A methionine sits on a helix of the target, a bacterial pyridoxamine 5'-phosphate oxidase family protein, in a greasy patch that includes other methionines and is bordered by lysines and arginines. An 80-residue minibinder lays its first helix across this patch.

Target sequence: MNRMERRDFVANHRTAVFGTTRRSDGPALSIVYYVSDGDDLLVSTMGERAKAKAVERLGKVSLCVLDEQWPPTYVVVYCDARVEREPEGVVDLMMRIAGVMAGKEMPETVRPLVAEGARKEGRVVLRLTPYATFCTPPRHVHDEGDVNEELTHELGNTLPW

Starting binder: MEKEEVIMILLLLLNTDGESPLRLDILEKDGENSKYAVTTTDGETVELNLDEAAKFALSVFKNASTPEELLKEFEILANQ

Co-folded model of the target and the binder:
């Protein structure tokens, strides 16, 4: 998958596995919705919860965007991460995510409810800036004639985003 | 504001936080005949039509700010 294909793959999906390190366990994993903002990816979470705390502590997040359609495909995106707390930015993001969930743009008449929900829950934006990526075809889906030599050379290495 | 819009805002708030004690699912999207489910983390589920889901969403927006208060709203719903 070349750079344009990876970026299109991420832009054409709406959920990812969100990964951060933990002190005493394997990585913390959860599923998030995201939207694009230029070269950045945005996630909404509660400011007092594990994701926001991990971003403040670590400044790094991994996303895994996957497609279950055969053949299974995924892209891992390694990101610098920061927390943004501006109320207008939080509400704008939540409106966009609601539109993704609904399959249509949400009318501005619902914005007051979104804003009140964001305030009550202490919602924040996690801004993720991709810098590296890893993707490979699943090895178990190769058949006799389906070896891609270009991808074989990339096994075990990350690429620039 | 339309009933579906109110329900979608609740869905946003419940389903984009992996620590919410409730989940809202759309079982069937069919205009006024739409069906929904509210499920606790223990798997207790109440199925709702459009009007019931919108009423529940408005009650949550008015009365609940904490996970405990959300569960109280669910208990009220489940005992109707």

All structures and outcomes here are predicted by a model, not measured in an experiment. Each variant is built on the running best and compared with it. Changed residues belong to the binder, and the partners they touch belong to the target.

## Methionine 8

The first change is methionine 8 to tyrosine, where the binder's first helix rests against the target's Met101 and Ala102. Binding-wise, the variant is predicted to be about unchanged, so the starting design stays. Tyrosine keeps the same partners, and its ring apparently adds little.

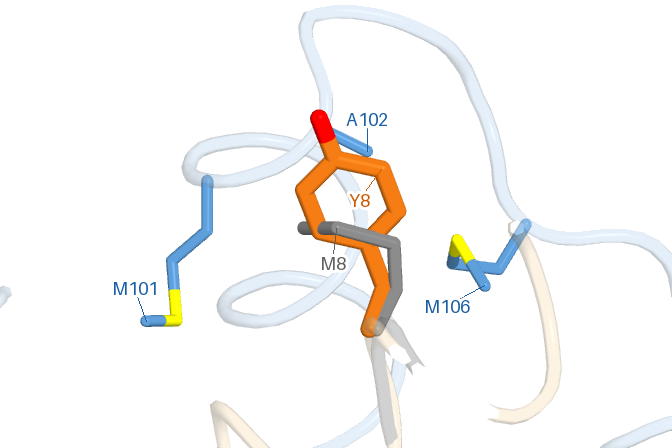
Methionine 8 (gray) to tyrosine (orange), with the target's Met101, Ala102 and Met106 in blue. Only one of the repeated predictions is pictured each time, with dashes for its possible hydrogen bonds; only those that persist from model to model count as bonds in the text.

## Leucine 11 and asparagine 15

Leucine 11 to tyrosine comes with asparagine 15 to valine. Leu11 lies against the target's Met101, which Asn15 only grazes. The computed verdict is detrimental. The variant cannot be placed reliably on the target, so no contacts explain the loss.

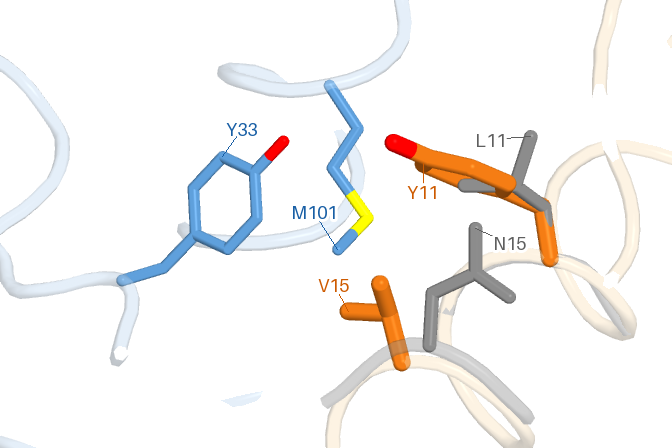
Leucine 11 to tyrosine and asparagine 15 to valine, overlaid on the earlier pose near Tyr33 and Met101.

## Glutamate 5 and asparagine 15

This variant pairs glutamate 5 to threonine with asparagine 15 to arginine. Glu5 touches the target's Pro107 and Val110, while Asn15 skims Met101. The modelled grip is looser than before. Again the binding geometry is uncertain, and neither change can be blamed alone.

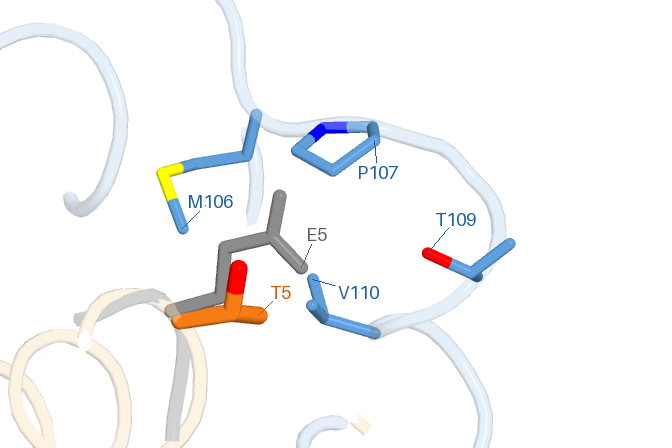
Glutamate 5 to threonine, overlaid on the earlier pose near Met106, Pro107, Thr109 and Val110.

## Glutamate 5

Glutamate 5 to aspartate shortens the side chain beside Pro107 and Val110 while keeping its charge. Predicted binding improves greatly, and this becomes the running best. Asp5 forms a salt bridge with the target's Lys104 and nestles against Met106 and Pro107. The shorter arm probably holds the carboxylate where the lysine can meet it.

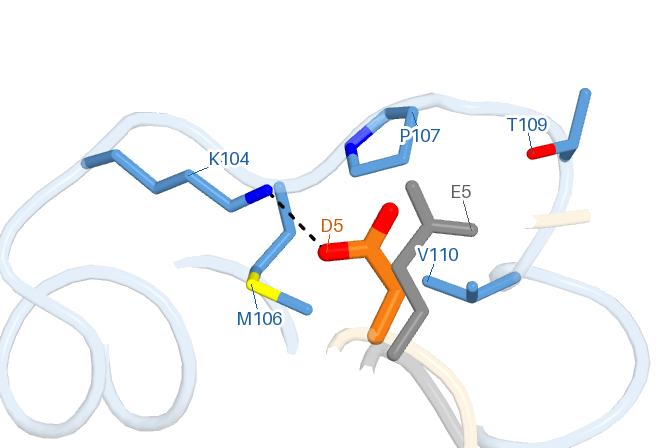
Glutamate 5 to aspartate, with Lys104, Met106 and Pro107.

## Aspartate 5

Aspartate 5 to glutamine puts a longer, neutral amide in place of Lys104's partner. The predicted binding verdict: much worsened. No dependable pose emerges, but the result fits a preference for a short, negative side chain here.

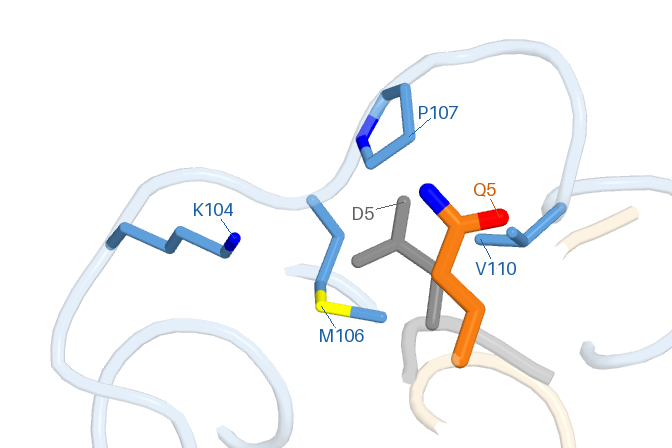
Aspartate 5 to glutamine, with Lys104, Met106, Pro107 and Val110.

## Glutamate 19 and phenylalanine 61

Glutamate 19 to aspartate accompanies phenylalanine 61 to tryptophan. Glu19, in a loop, pairs with the target's Arg49. Phe61, on the second helix, leans on Leu113 and makes a backbone hydrogen bond to Lys120. Together the changes are expected to make the binder less potent. Those contacts all survive and tryptophan also reaches Glu116, so the cause is unclear.

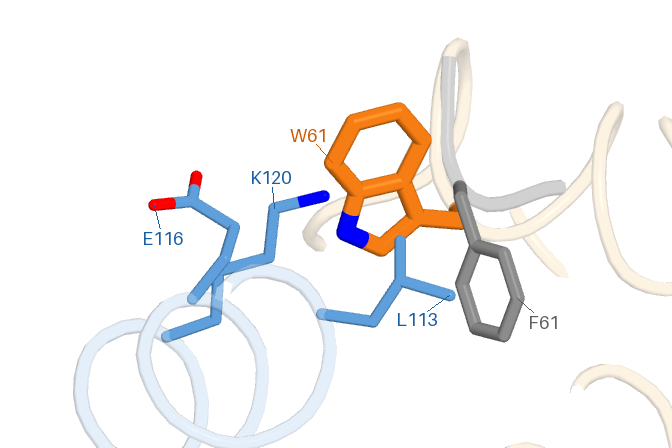
Phenylalanine 61 to tryptophan, with Leu113, Glu116 and Lys120.

## Leucine 12

Leucine 12 to alanine trims a first-helix side chain that presses on the target's Met94, Ile97, Ala98 and Met101. In modelled binding, the variant is greatly improved and becomes the running best. Ala12 retains Ala98 and Met101, while the binder's Val6, Ile9 and Leu13 pick up Leu113, Met106 and Met94, respectively. Leucine may have been propping the helix away from the surface: a residue with many contacts can still be too big.

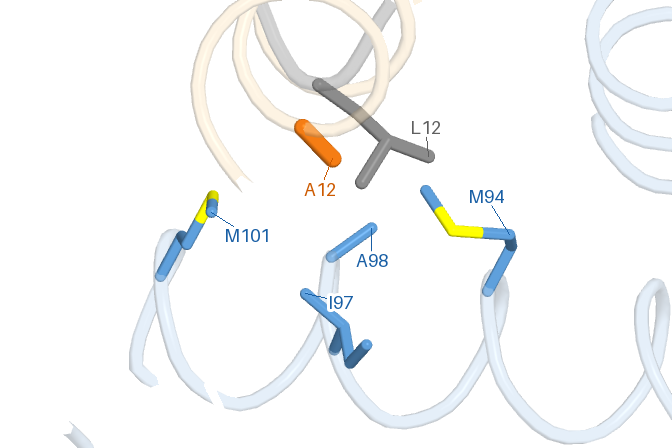
Leucine 12 to alanine, with Met94, Ile97, Ala98 and Met101.

## Leucines 11 and 13

Next are leucine 11 to lysine and leucine 13 to phenylalanine. Leu11 touches Met101, and Leu13 meets Met94 and Gly117, with a backbone hydrogen bond to Arg123. The prediction rates the pair beneficial, and both are carried forward. Lys11 still touches Met101, while Phe13 adds packing against Val114, Ala118 and Arg123. The ring plausibly fills space beside the target's small glycine and alanine, though no variant isolates its effect.

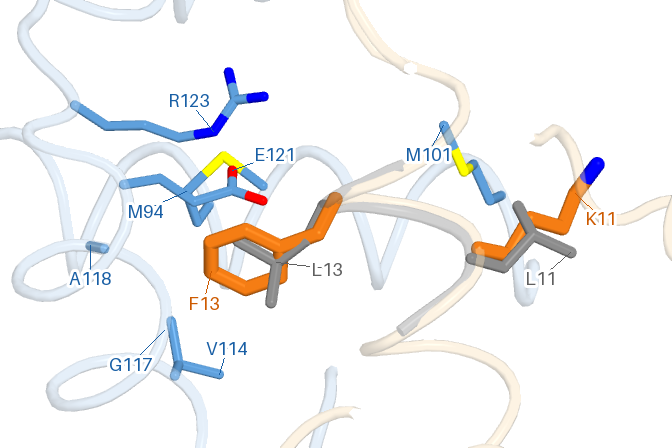
Leucine 13 to phenylalanine and leucine 11 to lysine, with Met94, Met101, Val114, Gly117, Ala118 and Arg123.

## Phenylalanine 61

Phenylalanine 61 to tyrosine adds a hydroxyl to the residue contacting Leu113 and Lys120. The predicted grip is about as tight as before, and phenylalanine stays. The contacts are the same, suggesting that the hydroxyl finds nothing useful to do.

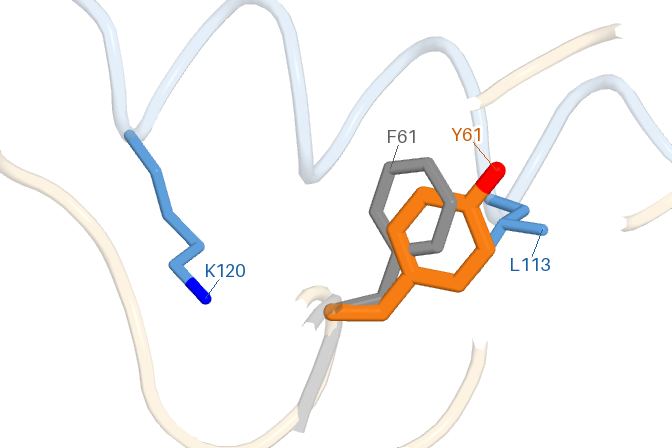
Phenylalanine 61 to tyrosine, with Leu113 and Lys120.

## Aspartate 5 and asparagine 15

Aspartate 5 to asparagine neutralizes the partner of Lys104, while asparagine 15 to tyrosine enlarges a residue at the fringe of Met101. Binding is predicted to deteriorate. Asn5 keeps its packing but trades the salt bridge for a hydrogen bond, and Tyr15 remains peripheral. The missing charge is a likely cause, although the tyrosine may contribute.

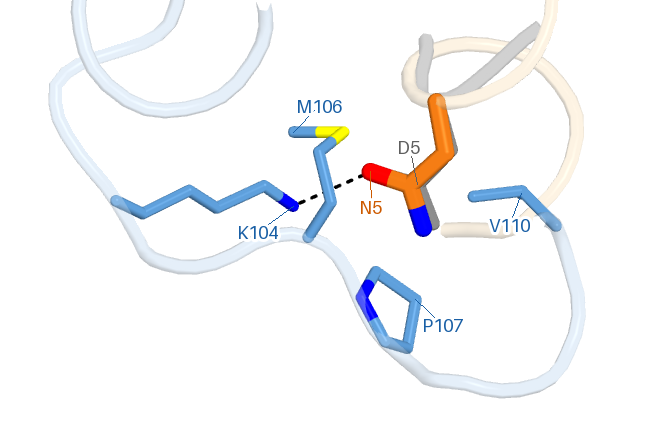
Aspartate 5 to asparagine, with Lys104, Met106, Pro107 and Val110.

## Lysine 62 and proline 67

Lysine 62 to methionine, on the second helix, joins proline 67 to leucine, on the third. The old residues only brush Lys120 and Arg49, respectively. The computed verdict on binding: sharply worsened. Met62 now grazes Met101, Leu67 has no stable partner, and the binder's Asp5, Ile9 and Lys11 each lose some packing. Such distant effects suggest a shift in the binder's fold or seating.

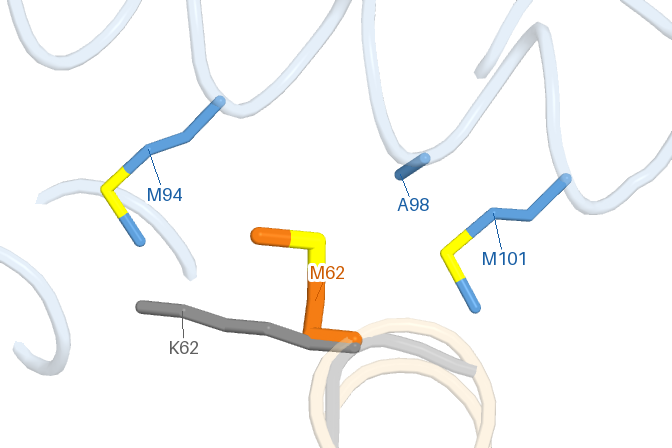
Lysine 62 to methionine near Met94, Ala98 and Met101, with the old binder overlaid on the new pose.

## Aspartate 17

Aspartate 17 to tryptophan replaces a loop residue that hydrogen-bonds to Thr45, makes a backbone hydrogen bond to Lys51 and forms a salt bridge with Arg123. In the prediction, this renders the binder far less potent. Trp17 contacts Met46, Arg49 and Glu121 instead. The binder's Thr16 loses its backbone bond with Tyr33, and Glu19 its salt bridge with Lys51. The bulky ring probably disrupts the surrounding polar network.

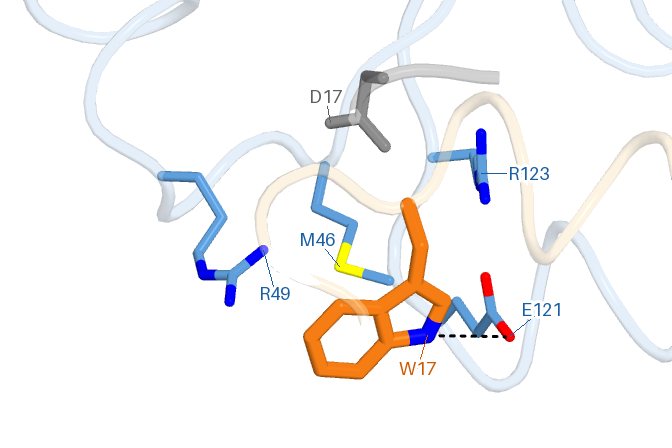
Aspartate 17 to tryptophan near Met46, Arg49, Glu121 and Arg123, with the old binder overlaid on the new pose.

## Alanine 64

Alanine 64 to glutamate adds charge to a loop residue with a backbone hydrogen bond to Lys120. Binding-wise, the variant is predicted to be impaired. Glu64 pairs with the target's Arg119 but sits close to its Glu116, and the binder's Phe61 loses its bond to Lys120. Repulsion and lost hydrogen bonding may outweigh the new salt bridge.

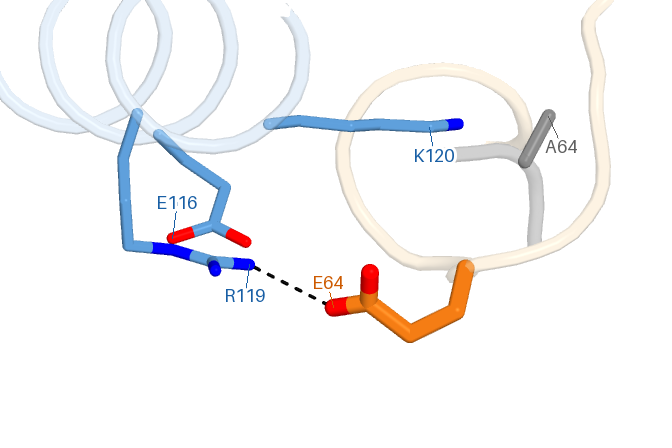
Alanine 64 to glutamate near Glu116, Arg119 and Lys120, with the old binder overlaid on the new pose.

## Threonine 16 and leucine 70

Threonine 16 to serine is combined with leucine 70 to lysine. Thr16 bonds backbone to backbone with Tyr33 and touches Met94 and Ile97, whereas Leu70 has no lasting target contact. The computed effect is inconsequential, and neither change is kept. Ser16 preserves the backbone bond, and Lys70 forms a salt bridge with Glu121, perhaps too exposed to water to add much.

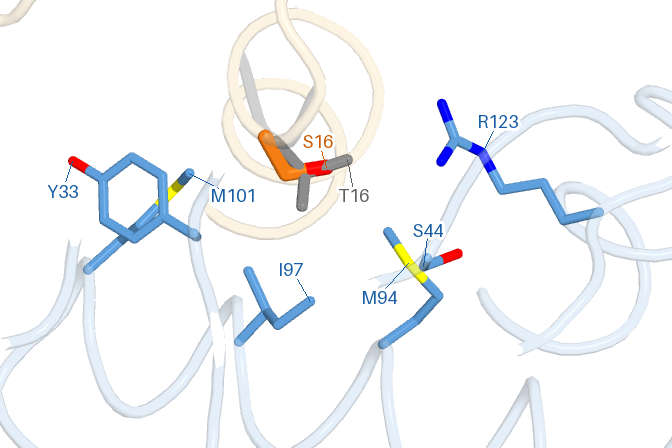
Threonine 16 to serine, with Tyr33, Met94 and Ile97.

## Isoleucine 9

Isoleucine 9 to threonine puts a smaller, more polar residue where isoleucine meets Met106, Val110, Leu113 and Val114. The modelled grip is neither clearly tighter nor looser, so isoleucine stays. Thr9 retains only Leu113, while the binder's Ala12 gains Ile97. The contacts do not readily explain why the lost packing costs so little.

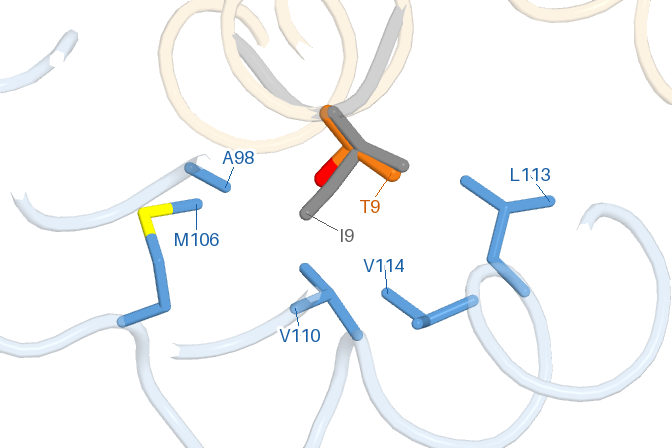
Isoleucine 9 to threonine, with Met106, Val110, Leu113 and Val114.

## Serine 65

Serine 65 to alanine removes a hydroxyl from a loop residue just within reach of Lys120. Predicted binding persists essentially unchanged, and serine is retained. Ala65 rests more fully against the lysine, apparently to little effect.

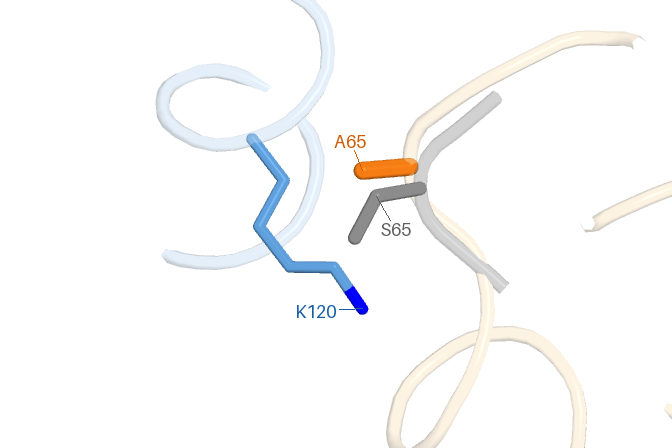
Serine 65 to alanine, with Lys120.

## Valine 60

Valine 60 to threonine adds polarity to a second-helix residue in glancing contact with Lys120. The predicted binding verdict: steady, so valine remains. Threonine is similar in shape and just as marginal to the interface, which probably explains the tie.

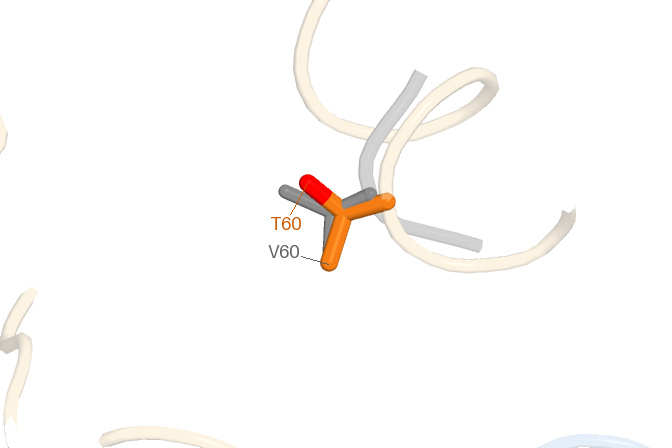
Valine 60 to threonine, with no target residue close enough to draw.

## What this target wants

The best design overall carries glutamate 5 to aspartate, leucine 11 to lysine, leucine 12 to alanine and leucine 13 to phenylalanine. It is predicted to bind far better than the start, with a confidently modelled interface.

Final binder: MEKEDVIMILKAFLNTDGESPLRLDILEKDGENSKYAVTTTDGETVELNLDEAAKFALSVFKNASTPEELLKEFEILANQ

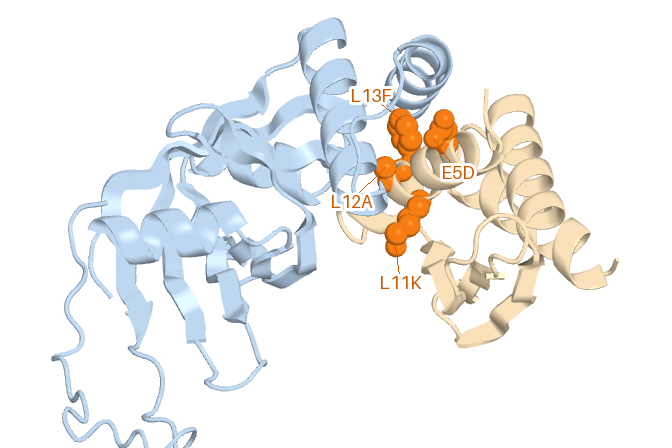
The final complex, with the target pale blue, the binder pale orange and side chains that differ from the start as orange spheres.

The predictions favor a first helix that fits closely against the methionine-rich patch. That means a small residue at binder position 12, facing the target's Ala98 and Met101, and probably an aromatic one at 13, although phenylalanine is tested only alongside Lys11. They also favor acids facing the positive rim: Asp5 at Lys104 and Asp17 at Thr45 and Arg123, with Glu19 pairing with Arg49 and Lys51. Backbone hydrogen bonds from Thr16 to Tyr33, and from Phe61 and Ala64 to Lys120, add support.

Binder positions 8, 9, 16, 60, 65 and 70 tolerate the changes tried, and 61 accepts tyrosine. The predictions argue against a long or neutral residue at 5, bulk at 12 or 17, and an acid at 64 beside the target's Glu116. They also disfavor the paired changes at 19 and 61, at 62 and 67, and all those involving 15, though the individual culprits remain unresolved.